Substitutions in a minibinder against a Ferroplasma nucleotide-binding domain protein

The target was a nucleotide-binding domain containing protein from Ferroplasma sp., or possibly one domain of it: MISIVVGSMTEITEKQIMYVQKSIANNRKSSKNTVVLYYLRDMHFNRIKNKNFLREISISDTLIMSGGETAYSLLDASGFDYLISGEQIMPLISTGIISGGLFNGLHYIIKGGSIGEIDIYEKMIEYAAENFGTG

The starting design was an 84-residue minibinder: MRLRPQASVVVTVSGDDYEIAVARDDDDRRYLFLKSLNSRPLWLQARYSEDDLDRAVAQVRNFARAFLDDDDADELIEALKALV

The two are predicted to dock like this:
Amino acid sequence: MISIVVGSMTEITEKQIMYVQKSIANNRKSSKNTVVLYYLRDMHFNRIKNKNFLREISISDTLIMSGGETAYSLLDASGFDYLISGEQIMPLISTGIISGGLFNGLHYIIKGGSIGEIDIYEKMIEYAAENFGTG
Amino acid sequence: MRLRPQASVVVTVSGDDYEIAVARDDDDRRYLFLKSLNSRPLWLQARYSEDDLDRAVAQVRNFARAFLDDDDADELIEALKALV
């Protein structure tokens, strides 16, 4: 299971949303990994810090966090200890493993401030599916 | 996993303090790490070997750029390069 959290309208375009939603629908049809997009417009801090929301995404194998503020807010709320760095996918996109807290043992992908290409979220989903698997 | 710092420096960028270090674990594996000292620790560990230091530095840089402006991230990375 792959959870994608986008905390701000400045981190994703409407075209990117449409493209990734088509990819998510196609994955369901082909019995591939389940992917859920959480679009948290305007950084709804109450939702990021909500214990039920954090538990919901904690069942994931991979947590994709778009934007540094979103990533820090989620990691901080989770009570994590540190990140173990993995391979970089491309500039501004980091991967690794979360150590400690509610997200302990989850793979992460963190996308930096660059908007990227229309298919950037699909590329992150494909990388996670191919390299992190269902753990 | 416990890391033993071999060399470290604290760098202030945009009013926030970061610890940059080169460290080893109990098996003498080499790591770069970046740690925020401000509110809660944001701590990244990047393992490397002698032949792939540039890759490990790029991993730390790529991570830092998710949270910091390019100039601030570059300042942290220049401090890291000075340690190695």

All structures and outcomes described here were computed by a predictive model, and none was confirmed by experiment.

The first mutant was M1F+Q59H+F67L. Binder M1 had grazed target Y82, while on the binder's first helix Q59 had hydrogen-bonded to the backbone of target G86 and F67 had rested against target G68 and A71. The mutant was far less likely to bind, by the model, and had no reliable placement on the target. A lost hydrogen bond or a smaller hydrophobic surface may have contributed, but the three substitutions could not be separated.

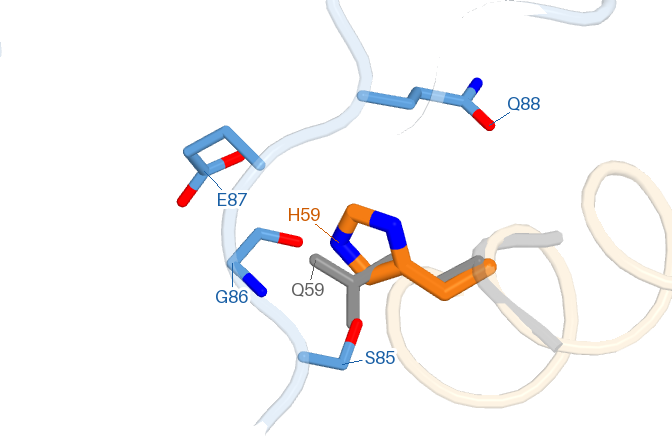
Q59H is overlaid on the earlier pose near target S85, G86, E87 and Q88, with the old side chain gray, the new one orange and target residues blue. Throughout, dashed lines are the polar contacts of just the one model drawn; the text counts only contacts that most of the models share.

N62D altered a helix residue that had lain against target Q88, P91 and L92 and hydrogen-bonded to the backbone of L92 and I93. It was predicted to weaken binding greatly, and no dependable complex emerged. Aspartate keeps the shape of asparagine but adds a charge and lacks its hydrogen-bond donor, so this target loop probably needed the neutral amide.

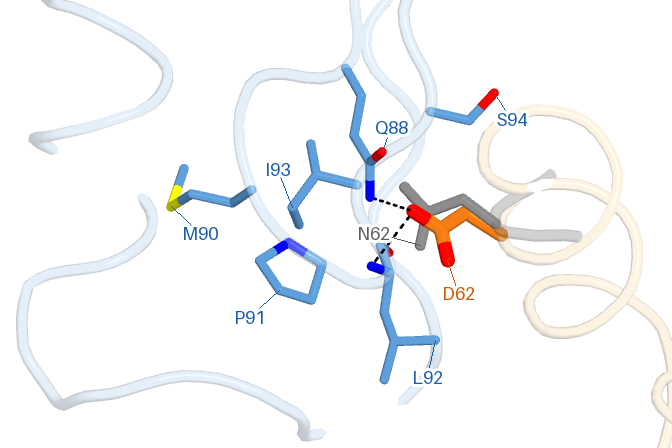
N62D is shown with target Q88 and M90 through S94.

M1F+Q59T+A66S again changed the binder residues next to target Y82 and G86, along with an alanine that had lightly touched target G68, I110 and G112. This mutant was expected to be a much weaker binder than the starting design. Its position on the target was uncertain, and no single substitution could be blamed.

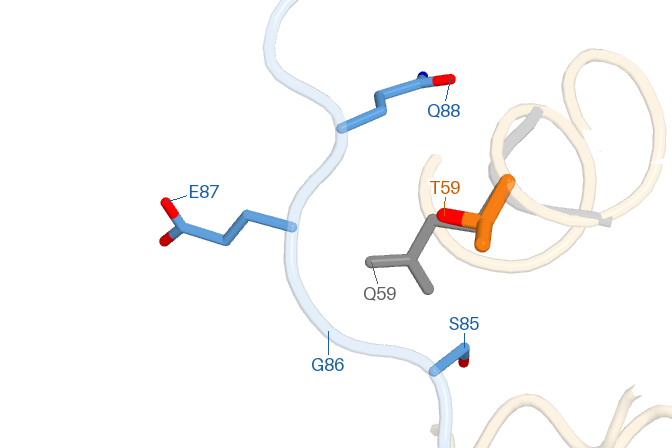
Q59T is shown with target S85, G86, E87 and Q88.

P41V replaced a binder loop proline that had only brushed target F80. The model rated it less likely to bind and did not settle on a pose. So small a contact hardly explained the loss, but the proline ring may have held the loop in a useful shape.

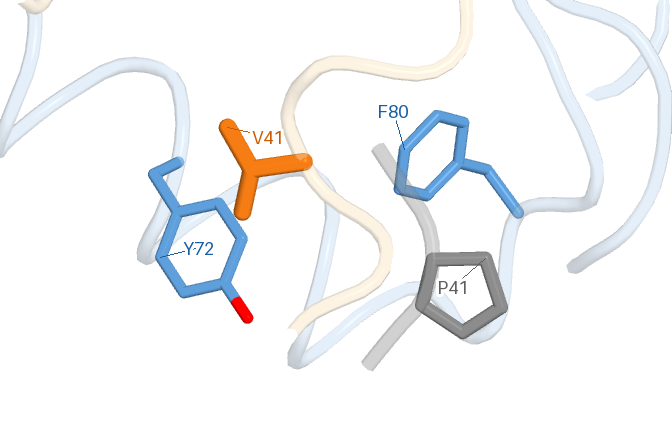
P41V is overlaid on the earlier pose near target Y72 and F80.

Q45I lay in the binder's fourth strand, where glutamine had packed against target Y82 and formed main-chain hydrogen bonds with target L83 and S85. It was predicted to strengthen binding greatly and became the current lead. Isoleucine kept the same partners. Being hydrophobic and β-branched, it plausibly suited the tyrosine ring better and favored the extended backbone needed to pair with the target's strand.

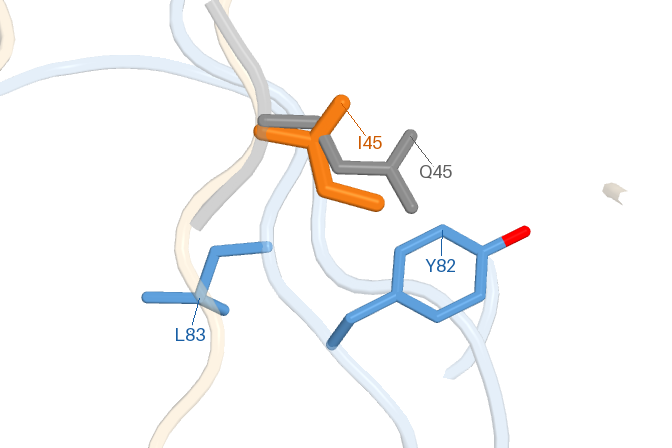
Q45I is shown with target Y82 and L83.

L44V+I45M+R47Q changed the same strand. In the current lead, L44 had contacted target L83 and S85, I45 had lain on target Y82, and R47 had formed a salt bridge with target E87. The mutant was expected to be a far weaker binder and could not be placed with confidence. It shortened one side chain, removed the branch from another and neutralized a third, any of which might have mattered.

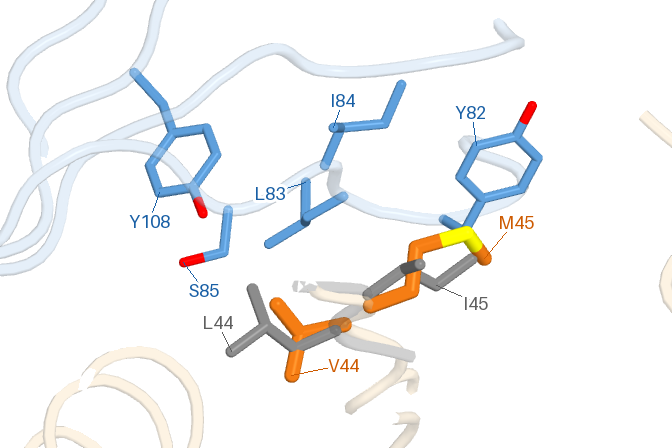
L44V and I45M are shown with target Y82 through S85 and Y108.

P41S put a small polar residue in place of the loop proline near target F80. By the model, it was much less likely to bind than the current lead. No trustworthy pose was available, but the result agreed with the idea that this loop relied on the restricted backbone of proline.

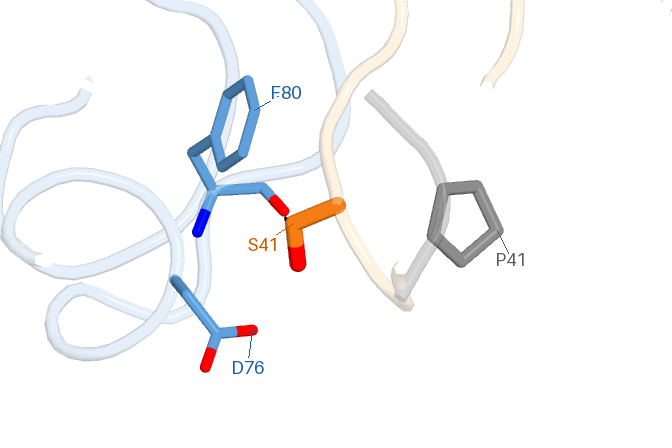
P41S is shown with target D76 and F80.

A58D changed a helix residue that had made glancing contact with target I89. It was predicted to weaken binding. The aspartate just reached target Q88, while binder P41 gained packing with target D76 and F80, and binder N62 with target P91. These gains did not explain the decline, although a negative charge in the neighborhood of target E87 may have been unfavorable.

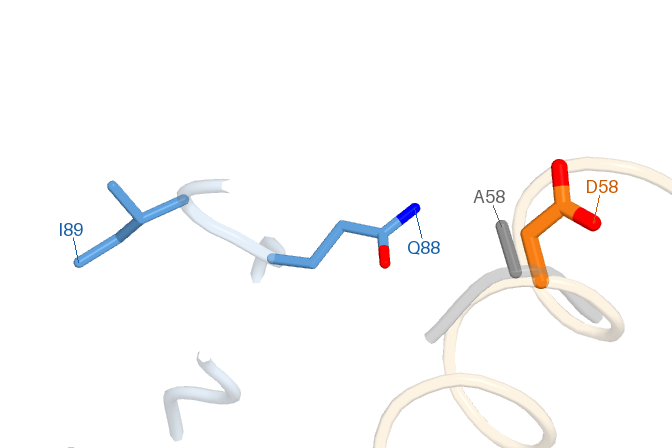
A58D is shown with target Q88 and I89.

R40H replaced a loop arginine that had leaned on target Y72. The mutant was expected to be a much weaker binder. Histidine still packed against Y72 and added hydrogen bonds to it, but the main-chain bond between binder A66 and target G68 disappeared. This suggested a shift in how the binder sat, without accounting for the size of the loss.

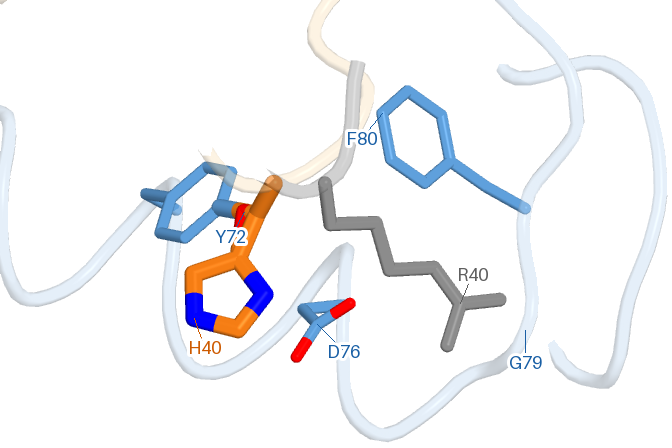
R40H is shown with target Y72, D76, G79 and F80.

A56L enlarged a helix residue that had made no consistent contact with the target. The model judged this mutant less likely to bind. Leucine also stayed clear of the target, and binder R55 gained a salt bridge with target E87. The contacts thus offered no explanation, though the larger side chain may have crowded the binder's own fold.

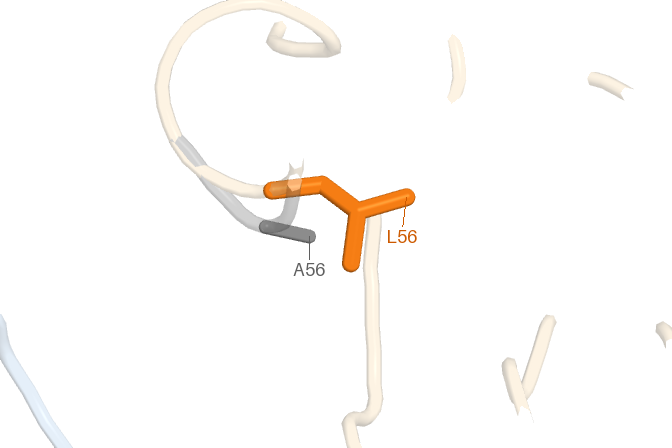
A56L is shown with no target residue near enough to draw.

R55W+N62D+F63Y altered the target-facing side of the helix. R55 had contacted target E87 and I89, N62 had hydrogen-bonded to the backbone of target M90 and I93, and F63 had packed against target L83 and S94. The combination was predicted to weaken binding sharply and gave no credible pose. N62D had been damaging alone and may have sufficed, leaving the other two substitutions unresolved.

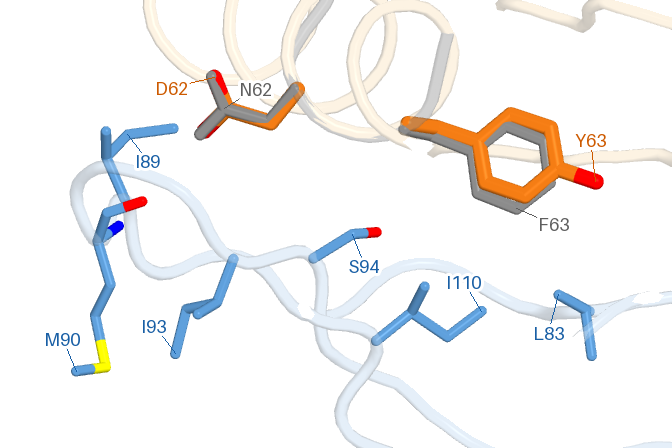
N62D and F63Y are overlaid on the earlier pose near target L83, I89, M90, I93, S94 and I110.

V22A+W43R+Q59R spanned two strands and the helix. V22 had made no lasting target contact, W43 had packed against target Y82 and paired with the L83 backbone, and Q59 had touched target I89 and hydrogen-bonded to the backbone of G86 and Q88. The mutant was expected to be a stronger binder, and all three substitutions joined Q45I in the current lead.

R43 kept the contacts of the tryptophan and also reached target F80 and D81, packing against both and hydrogen-bonding to their backbone. R59 bonded to target S85 and the G86 backbone. Binder P41 gained packing with target D76 and F80, and binder I45 with target I84, although binder A66 lost its bond to target G68. Long, positively charged donors plausibly suited this acidic surface and its backbone carbonyls, but no substitution was tested alone.

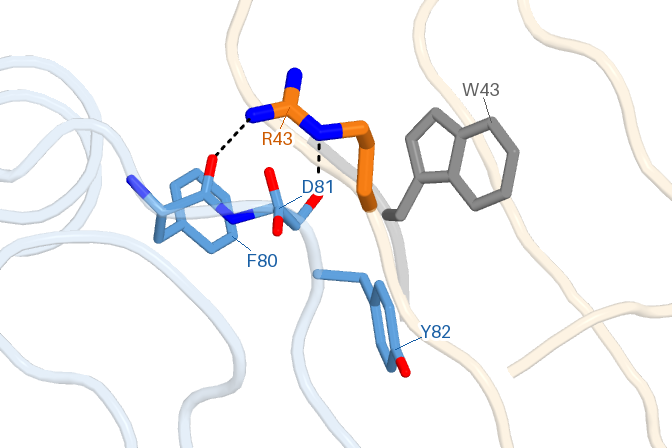
W43R is shown with target F80, D81 and Y82.

P41V was then made in the new lead, where the proline had sat against target Y72, D76 and F80. This mutant was far less likely to bind, by the model, and its pose was unresolved. Valine is nonpolar and similar in size, so hydrophobic bulk alone apparently could not replace the ring.

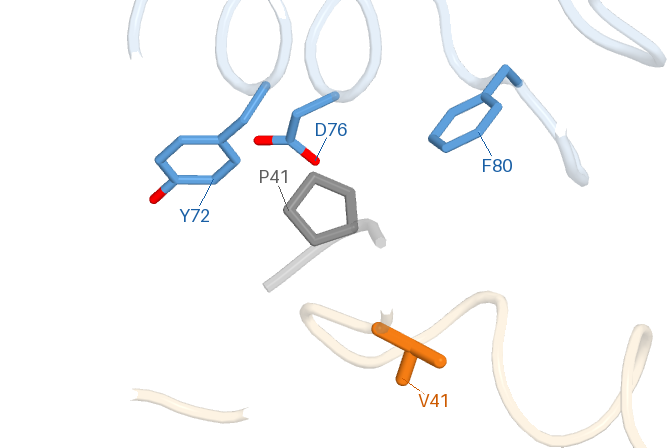
P41V is overlaid on the earlier pose near target Y72, D76 and F80.

P41S replaced the same proline, with the same three target neighbors. It was predicted to weaken binding greatly and yielded no reliable complex. Serine presumably gave up both backbone rigidity and packing against the two aromatic rings.

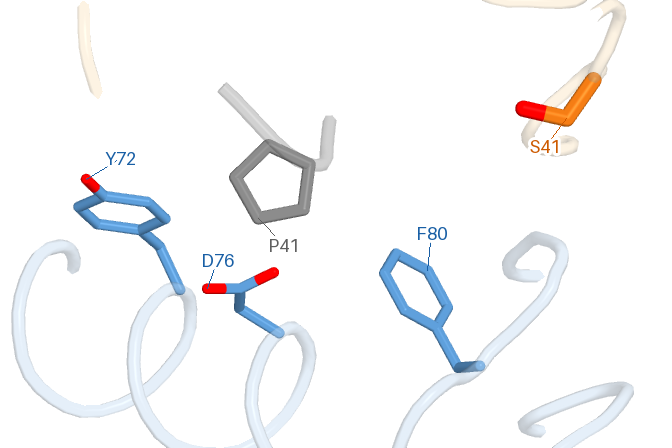
P41S is overlaid on the earlier pose near target Y72, D76 and F80.

P41S+A58D+N62A combined that substitution with two in the helix, where A58 had skimmed target Q88 and N62 had hydrogen-bonded to the backbone of target M90, L92 and I93. The mutant was expected to be a much weaker binder, and no convincing pose was found. Alanine could not make those side-chain bonds, but P41S had caused a large loss by itself, so the cost of N62A remained unknown.

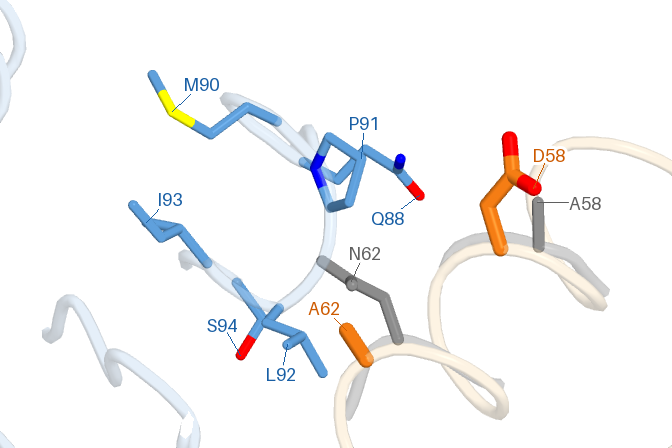
N62A and A58D are overlaid on the earlier pose near target Q88 and M90 through S94.

Y31W changed a residue in the binder's third strand that had not steadily engaged the target. It was predicted to strengthen binding and was carried forward. Tryptophan packed against target I84, probably because its larger ring system reached a hydrophobic side chain that tyrosine could not.

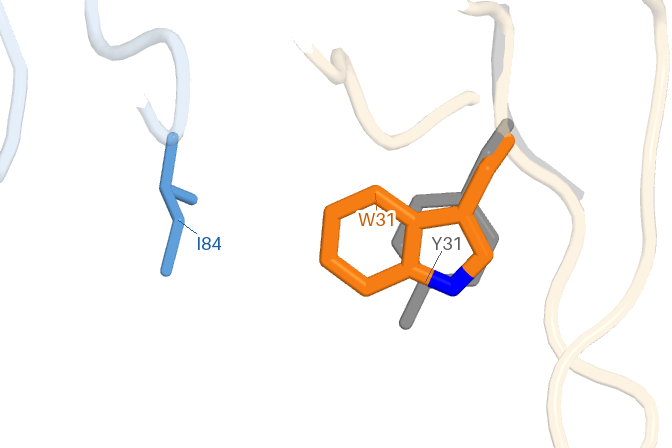
Y31W is shown with target I84.

The best design overall, V22A+Y31W+W43R+Q45I+Q59R, had a confidently modelled interface and was expected to be a far stronger binder than the starting design.

Its sequence was: MRLRPQASVVVTVSGDDYEIAAARDDDDRRWLFLKSLNSRPLRLIARYSEDDLDRAVARVRNFARAFLDDDDADELIEALKALV

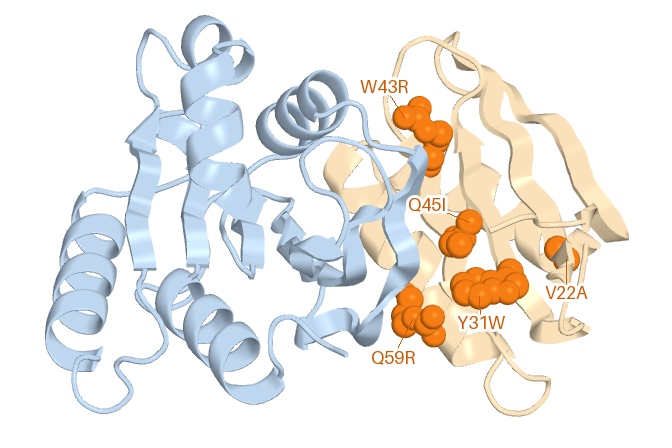
The whole final complex is shown with the target pale blue, the binder pale orange and the substituted side chains as orange spheres.

The predictions favored a binder that paired its backbone with target L83 and S85 through positions 43 and 45, then covered that target strand with hydrophobic side chains. Isoleucine at binder position 45, against target Y82 and I84, gave the clearest gain. Binder W31 added packing against I84, while binder L44 and F63 lay on target L83. Arginines at binder positions 43 and 59 supplied hydrogen bonds near either end of this stretch, although they were favored only as a group with V22A.

Beside the strand, the model preferred proline at binder position 41, against target Y72, D76 and F80, and neutral asparagine at binder position 62, bonded to the backbone of target M90, L92 and I93. Binder F67 covered target G68, A71, Y72 and I110, but was never varied alone. The predictions argued against valine or serine at binder position 41, aspartate at 58 or 62, histidine at 40 and leucine at 56, even where such substitutions brought additional contacts.